The target is a glutathione peroxidase from Bacteroidota.

Target sequence: MKNVLTLVLVALCTFVLQGQTSDNTIYSFKVRDLYGKVFDFASLKGKKVMIVNTASKCGLTPQYKSLEALYQKYKDKDFVIIGFPSNSFEQELSNEAQVAQFCQANYGVTFPMMEIITVKGEKMHPLYQFLTQKKLNMVTDSQVQWNFQKYLIGKNGMLEKVIPPKTLPDTPEILQWIEK

Starting binder sequence: ERERRRRAKRRVREKGNYPSHKEFKELLKKYGFDLSGFTEEELRDFRNAYGLFMLDDDEDEDEYMNRSLKKAGLSDEKAEAAKKTVKKILDSL

In silico complex, binder last:
């Protein structure tokens, strides 16, 4: 009888503490990658993260080259890039297999690429609701302006900066942010 | 004038209010653009040039549109029609 009551009280305390400590980070999200495998964002703890929405048929698509070079430079220094292909601006391919083939064949992309999602409007993916709404991220409101907008996430999983589409991923501001 | 256009572009960017391909064709027609004689590929190239132009506060609209549409393979006549329509849209924003 006493052991059952103790277990229930401990469970209630841990549930409350977990709910209070994780409200404003990316770590509760799980997303399928381009191959259908679940990617658990809790695995990103301790890393700086660049989240970028992408497209295969955009005037900014050549930024994949800079993104891959940046990833190769910093992947062993607690940094990762997470790509989210999206057709929200009507410049993506039809399915994940085509996106995977395109990224590999044209740019040799090695950073994690997720399933195709919606990044604006009422059907916006929950991660992008978090990234764009101050009430969820506790930092700023934004709208995704175009393909290749970047969200910079600190080692604690909190949003730190929003980087506009035309800003290259390897500008001095971003390099300084990665290295500090 | 230039500052007014910069503010108008920033409002579009901040709202994320870029037209779909269908909405872009309706927007073009609203400002007197004749869609007949343009391929769907040419209209998608035009939409891409328009979208990228709207991202940049400091880009000269005449120089940018001429450069972008020529690169996309539009004839001089088609590129001029597209440029005139973009100016009308900007003036209305």
């Amino acid at each position: 009888m006493k052991n059952v009551l103790t277990l229930v009280l401990v469970a209630l305390c841990t549930f409350v503490l977990q709910g209070q400590t994780s409200d404003n980070t990316i770590y509760s999200f799980k997303v399928r990658d381009l191959y259908g495998k679940v990617f658990d964002f809790a695995s990103l703890k301790g890393k700086k993260v660049m989240i970028v929405n992408t497209a295969s048929k955009c005037g900014l698509t050549p930024q994949y080259k800079s993104l891959e070079a940046l990833y190769q430079k910093y992947k062993d220094k607690d940094f990762v890039i997470i790509g989210f292909p999206s057709n929200s601006f009507e410049q993506e391919l039809s399915n994940e297999a085509q996106v995977a083939q395109f990224c590999q064949a044209n740019y040799g992309v090695t950073f994690p690429m997720m399933e195709i999602i919606t990044v604006k409007g009422e059907k916006m993916h929950p991660l992008y609701q978090f990234l764009t709404q101050k009430k969820l991220n506790m930092v700023t409101d934004s709208q995704v302006q175009w393909n290749f907008q970047k969200y910079l996430i600190g080692k604690n999983g909190m949003l730190e900066k929003v980087i506009p589409p035309k800003t290259l991923p390897d500008t001095p501001e971003i390099l300084q942010w990665i290295e500090k | 004038e230039r500052e007014r256009r910069r503010r108008a572009k920033r409002r579009v960017r901040e709202k994320g209010n870029y037209p779909s391909h269908k909405e872009f064709k309706e927007l073009l027609k609203k400002y007197g653009f004749d869609l007949s004689g343009f391929t769907e590929e040419e209209l998608r190239d035009f939409r891409n040039a328009y979208g990228l132009f709207m991202l940049d506060d400091d880009e000269d609209e005449d120089e940018y549109m001429n450069r972008s549409l020529k690169k996309a393979g539009l004839s001089d006549e088609k590129a001029e029609a597209a440029k005139k329509t973009v100016k009308k849209i900007l003036d209305s924003l």

All structures here are computed, and the effect of each mutation is inferred from the predicted interface rather than measured.

Candidate 1 makes two mutations in the binder, Y18M in a loop and R47Y in helix 3. Y18 lies against target Q145 and W146, while R47 hydrogen-bonds to the backbone of target F89. The result is a large predicted gain, and both mutations go into the running best. M18 still touches W146 and adds a backbone hydrogen bond to target K120. Y47 keeps the F89 bond and also rests against target Q91 and W146. Elsewhere, binder S20 gains packing and a hydrogen bond with target E90, binder H21 loses its backbone bond to E90, and binder N48 picks up target C58. The tyrosine ring plausibly fills this site better than a flexible arginine, though either mutation could contribute.

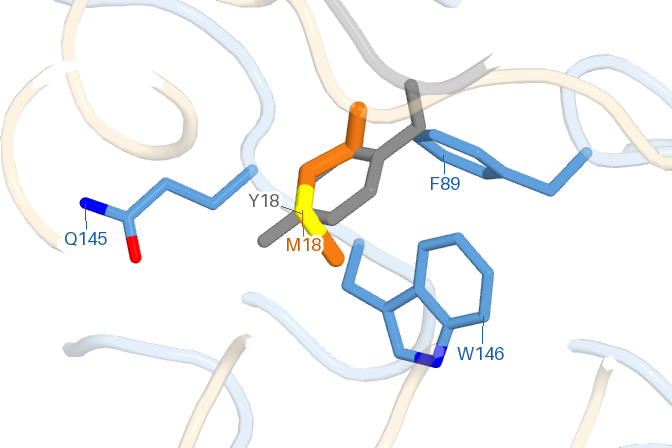
Y18M beside target F89, Q145 and W146, with the old side chain in gray, the new one in orange and target residues in blue. The close-ups each come from a single predicted structure, whose polar contacts are dashed; the text counts only contacts that most of the models share.

Candidate 2 combines H21P in helix 2 with N48F in helix 3. H21 leans on target E90, and N48 touches target C58 while hydrogen-bonding to target Q91 and the G59 backbone. This is a much poorer predicted binder, with no reliable placement on the target. Proline could disturb the helix, and a phenylalanine side chain cannot make asparagine's hydrogen bonds, so both are suspects.

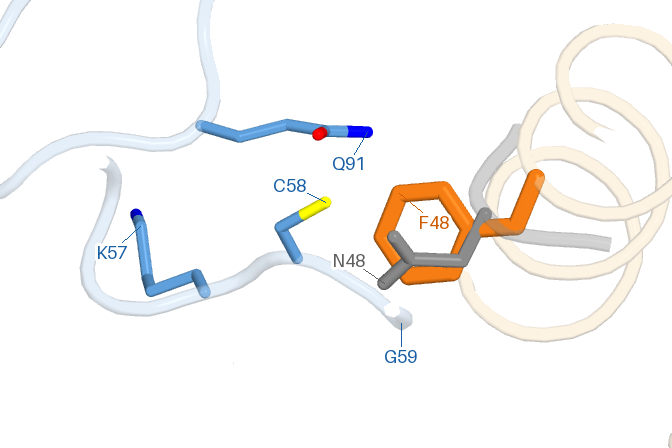
N48F with target K57, C58, G59 and Q91.

Candidate 3 is L52E, replacing a helix 3 leucine that sits against target G59 and L60. It is predicted to be tolerated, and the running best stays as it is. E52 keeps the G59 contact but gives up L60, which suggests that touching L60 from here is not essential.

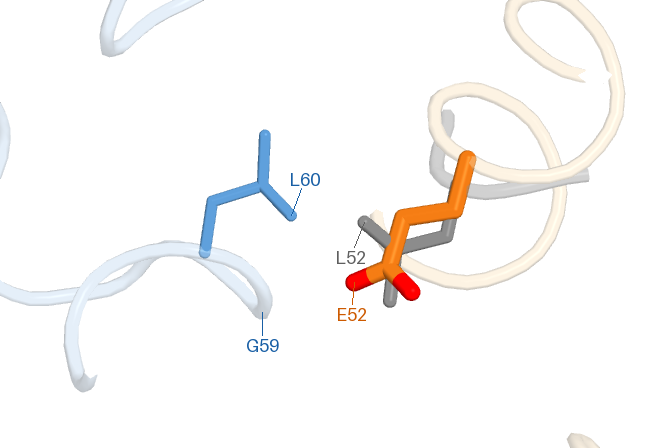
L52E next to target G59 and L60.

Candidate 4 pairs M18N with H21F. M18 touches target W146 and bonds through its backbone to target K120, while H21 contacts target E90. Together they give a predicted loss. N18 keeps both contacts and adds a hydrogen bond to the target Q145 backbone, F21 stays on E90, and binder N48 loses target C58. The extra bond may not repay the cost of taking a polar amide out of water and setting it against tryptophan, but this pair alone cannot assign blame.

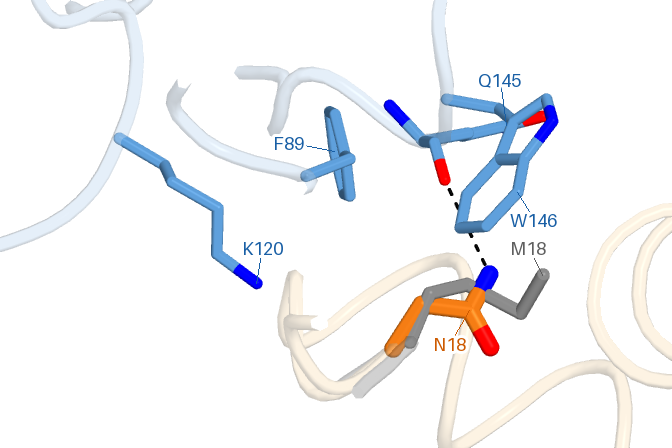
M18N among target F89, K120, Q145 and W146.

Candidate 5, L55A, shortens a helix 3 side chain that nestles against target W146, P165 and K166. The mutation is predicted to be severely damaging, and the bound arrangement becomes uncertain. Alanine probably cannot reach across the nonpolar surface offered by the two rings and the lysine's carbon chain, which points to leucine as a hydrophobic anchor.

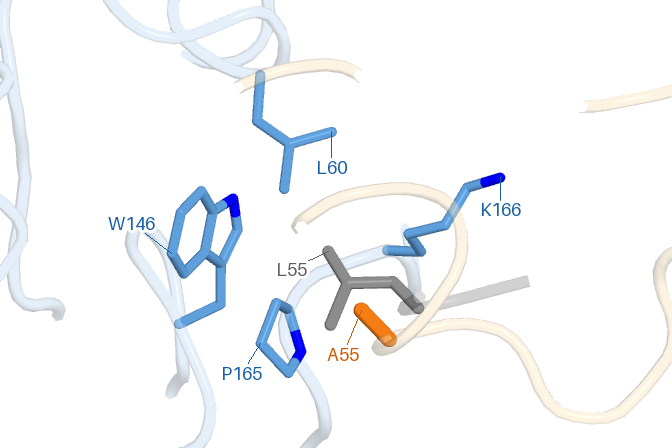
L55A with target L60, W146, P165 and K166.

Candidate 6 carries M18F and N48S. The methionine contacts target K120 and W146, and the asparagine contacts target C58, G59 and Q91. A large predicted loss follows, leaving no trustworthy pose to inspect. Serine may be too short to span the asparagine's partners, or the rigid ring may fit less well than methionine.

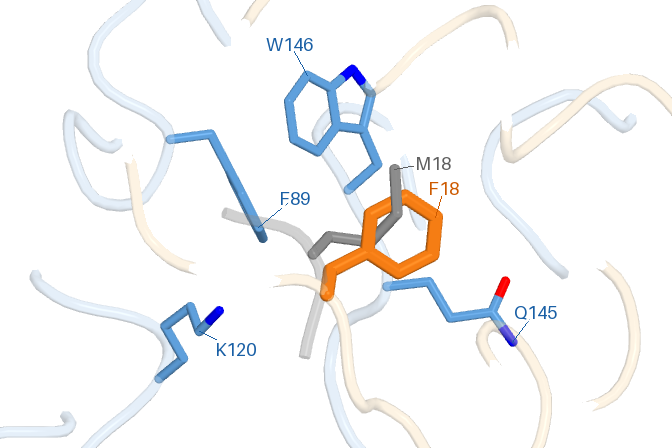
M18F near target F89, K120, Q145 and W146.

In candidate 7, R44V removes a helix 3 arginine that lies close to another positive charge, target K57. The variant is a far poorer predicted binder. V44 makes no consistent contact with the target. Relieving charge repulsion would ordinarily help, so the contacts do not explain this result, although valine's low helix propensity might play a part.

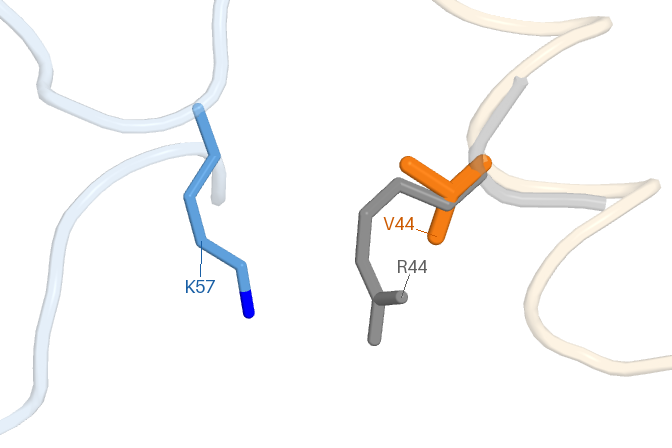
R44V alongside target K57.

Candidate 8 joins E14L in helix 1 to L52N. E14 only grazes target Q143 and Q145, whereas L52 rests on target G59 and L60. The pair is predicted to be very damaging. L14 remains peripheral, N52 merely brushes target G59, L60 and W146, and binder G16 loses its backbone bond to target K120. Since glutamate is tolerated at position 52, polarity alone is an unlikely cause. Asparagine's shorter reach or weaker helix preference could matter, as could the mutation at 14.

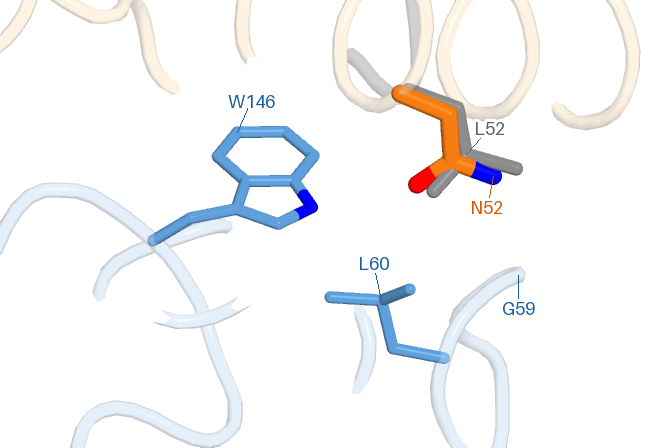
L52N with target G59, L60 and W146.

Candidate 9 is K15R, at a helix 1 position in glancing contact with target Q143. Predicted binding is essentially unchanged, and the mutation is not carried forward. R15 is just as marginal a contact, as seems reasonable for an exchange of long, positive side chains at the rim.

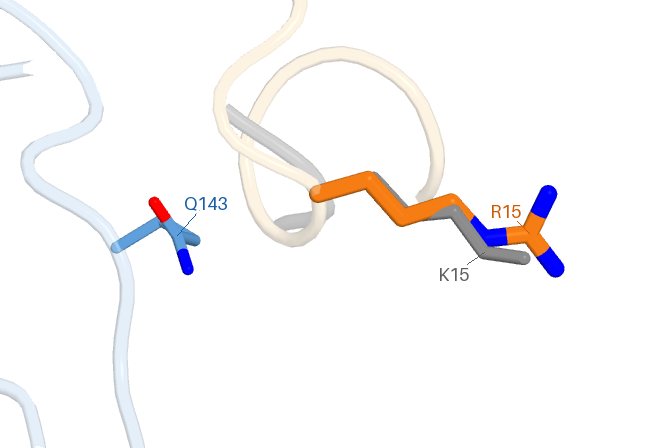
K15R beside target Q143.

Candidate 10, G16Y, puts a ring on a loop glycine whose backbone hydrogen-bonds to target K120. The predicted loss is large, and the binder cannot be placed with confidence. The loop probably needs either the backbone angles available to glycine or the room left by its missing side chain.

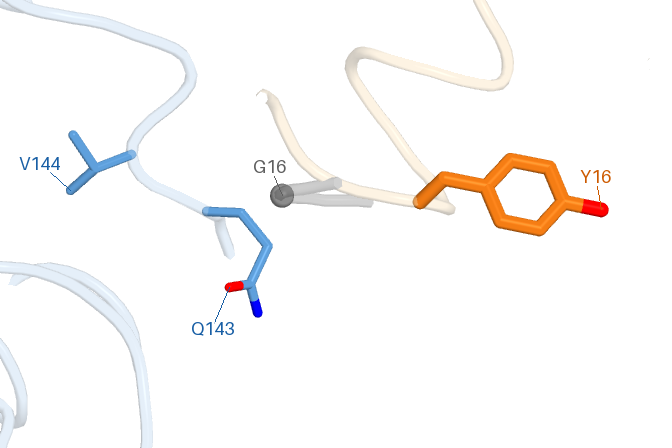
G16Y laid onto the earlier design's pose, with target Q143 and V144.

Candidate 11 brings together R13N in helix 1 and D56S in a loop. R13 lies along target Q145, and D56 forms a salt bridge with target K166. These make a much poorer predicted binder. N13 still meets Q145, but S56 hardly reaches K166, and binder N48 loses target C58. The missing salt bridge is a plausible cause, though it is not separated from the mutation at 13.

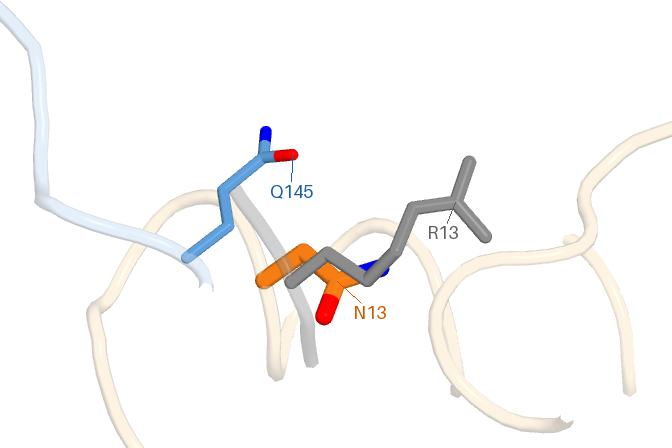
R13N next to target Q145.

Candidate 12 takes H21F alone, replacing the histidine that rests on target E90. It is predicted to be advantageous and becomes the running best. F21 keeps the E90 contact, perhaps covering the glutamate's carbon chain better. Binder N48 again loses target C58, so that contact appears dispensable. The comparison also points to M18N as the harmful part of candidate 4.

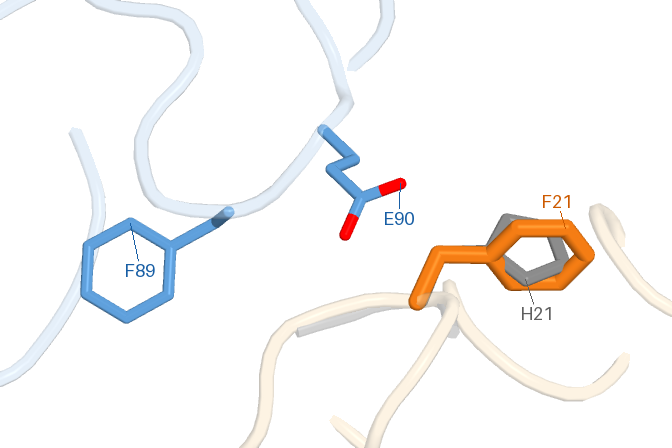
H21F with target F89 and E90.

Candidate 13 introduces N66T in helix 4 and A79I in helix 5, where neither original residue has a persistent target contact. The outcome is a predicted gain, so both join the running best. The new residues make no steady contact either, leaving the gain unexplained by direct interactions. Better packing within the binder is one possibility.

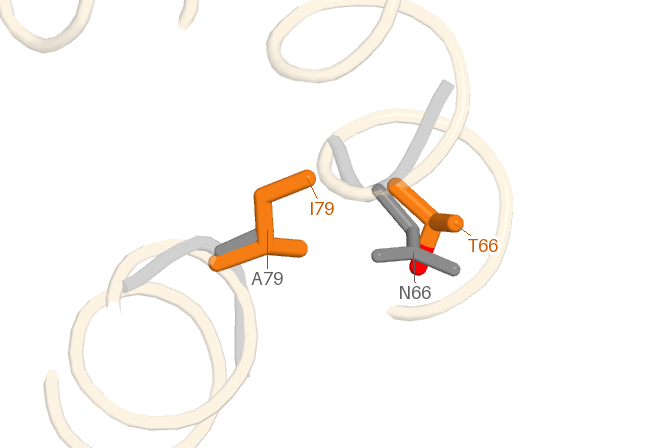
N66T and A79I, with no target residue close enough to be drawn.

Candidate 14, F21R, exchanges the ring lying against target E90 for a positive side chain. It is a poorer predicted binder. R21 hydrogen-bonds to the E90 backbone rather than forming a salt bridge. Binder R44 loses the bond it makes to that backbone in the running best, while binder S20 gains contact with target F89. The new arginine may simply displace an existing partner while sacrificing the ring's packing.

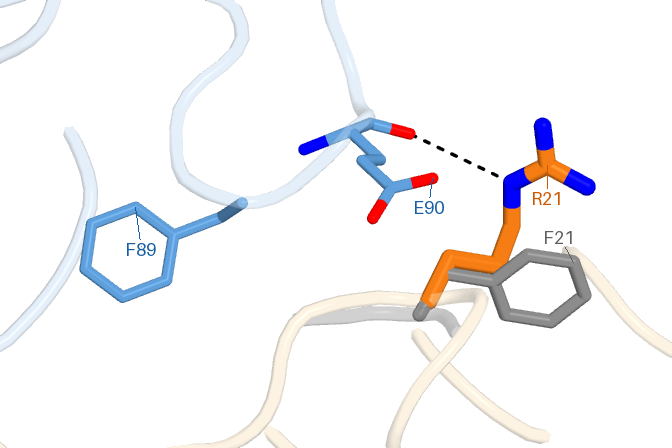
F21R near target F89 and E90.

Candidate 15 makes R13K and K15H in helix 1, where R13 contacts target Q145 and K15 skims target Q143. The combination is predicted to be strongly damaging. K13 and H15 keep much the same contacts, which therefore offer no explanation. Both candidates that replace R13 fare badly, hinting that arginine matters, but each includes a second mutation.

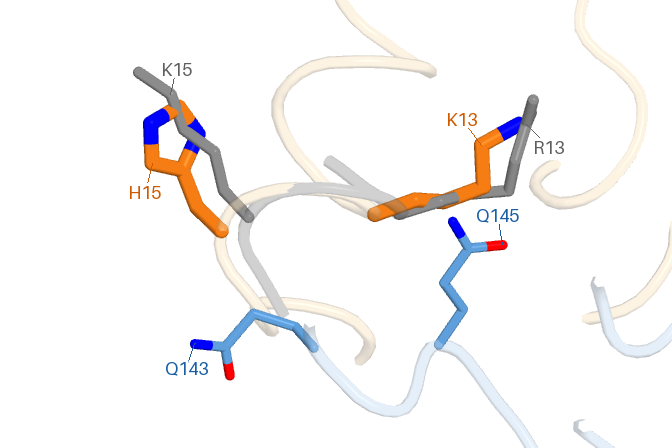
R13K and K15H with target Q143 and Q145.

Candidate 16 combines M18F with Y47R, which restores the starting arginine. M18 engages target K120 and W146, while Y47 bonds to the target F89 backbone and touches target Q91 and W146. This brings a large predicted loss. F18 still meets W146, and R47 keeps the F89 bond and gains a salt bridge with target E90, to which binder F21 adds a backbone bond. However, the tyrosine's packing disappears, binder positions 16 and 18 lose their bonds to K120, and binder S20 lets go of E90. The new charge pair apparently cannot make up for the disruption from the two mutations.

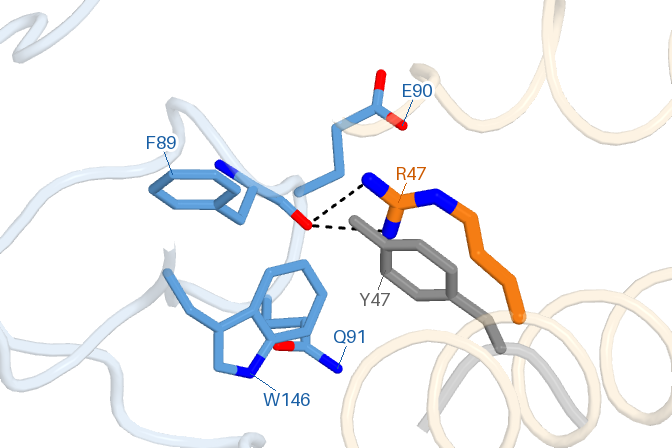
Y47R among target F89, E90, Q91 and W146.

Candidate 17 is E14H with K15V. Both original residues lightly touch target Q143, and E14 also brushes target Q145. The variant is a far poorer predicted binder, without a dependable pose. Such faint contacts do not account for that. The mutations may instead unsettle the end of helix 1 and the loop that follows.

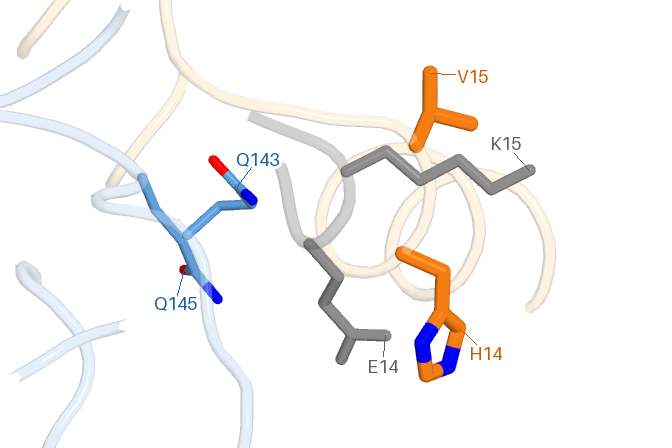
E14H and K15V laid onto the earlier design's pose, with target Q143 and Q145.

Candidate 18 changes neighbors in helix 3 through Y47M and N48Y. Y47 contacts target F89, Q91 and W146, and N48 at this stage retains its bond to the target G59 backbone. The pair is predicted to be highly damaging, and no convincing complex emerges. Removing one ring may cost packing, while adding another at 48 may crowd the target loop.

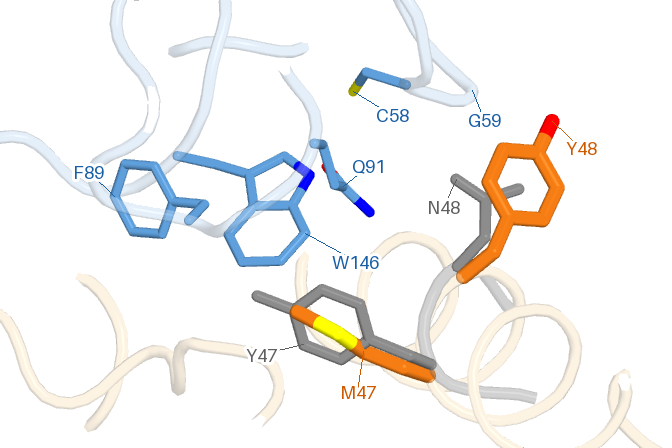
Y47M and N48Y with target C58, G59, F89, Q91 and W146.

The best design overall is candidate 13, which carries Y18M, H21F, R47Y, N66T and A79I. It is a far better predicted binder than the start, with a confidently modelled interface.

Final binder sequence: ERERRRRAKRRVREKGNMPSFKEFKELLKKYGFDLSGFTEEELRDFYNAYGLFMLDDDEDEDEYMTRSLKKAGLSDEKIEAAKKTVKKILDSL

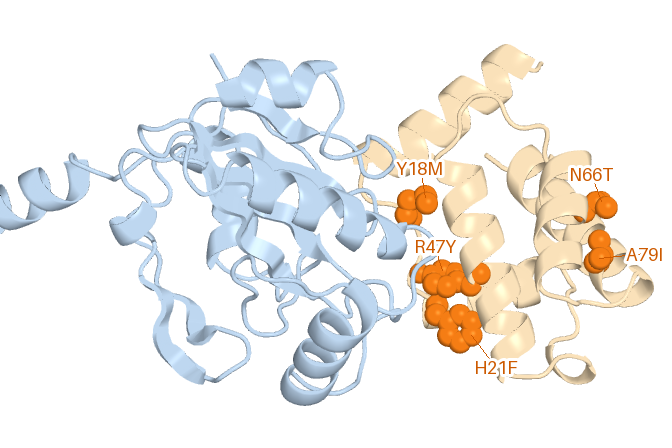
The final complex, with the target in pale blue, the binder in pale orange and side chains that differ from the start as orange spheres.

Against this target, the predictions favor surrounding target W146 with a flexible nonpolar methionine at binder position 18, a tyrosine at 47 and a leucine at 55, which also reaches target P165 and K166. They favor glycine at 16, in a loop whose backbone bonds to target K120. Beside target E90, phenylalanine at 21 does better than histidine or arginine, while binder S20, R44 and the K22 backbone supply hydrogen bonds. Binder N48 at target G59, binder D56 at target K166 and binder R13 at target Q145 also look worth keeping, although that evidence comes from paired mutations, as does the support for binder T66 and I79 away from the interface.

There is some predicted latitude for glutamate at binder position 52 and arginine at 15. The predictions argue against shrinking L55, adding bulk at 16, or placing valine at 44 or asparagine at 18. Less directly, they also disfavor aromatic rings at 48 and nonconservative mutations at the end of helix 1. An added hydrogen bond or salt bridge brings no predicted gain in these candidates when it replaces a well-fitting nonpolar or aromatic side chain.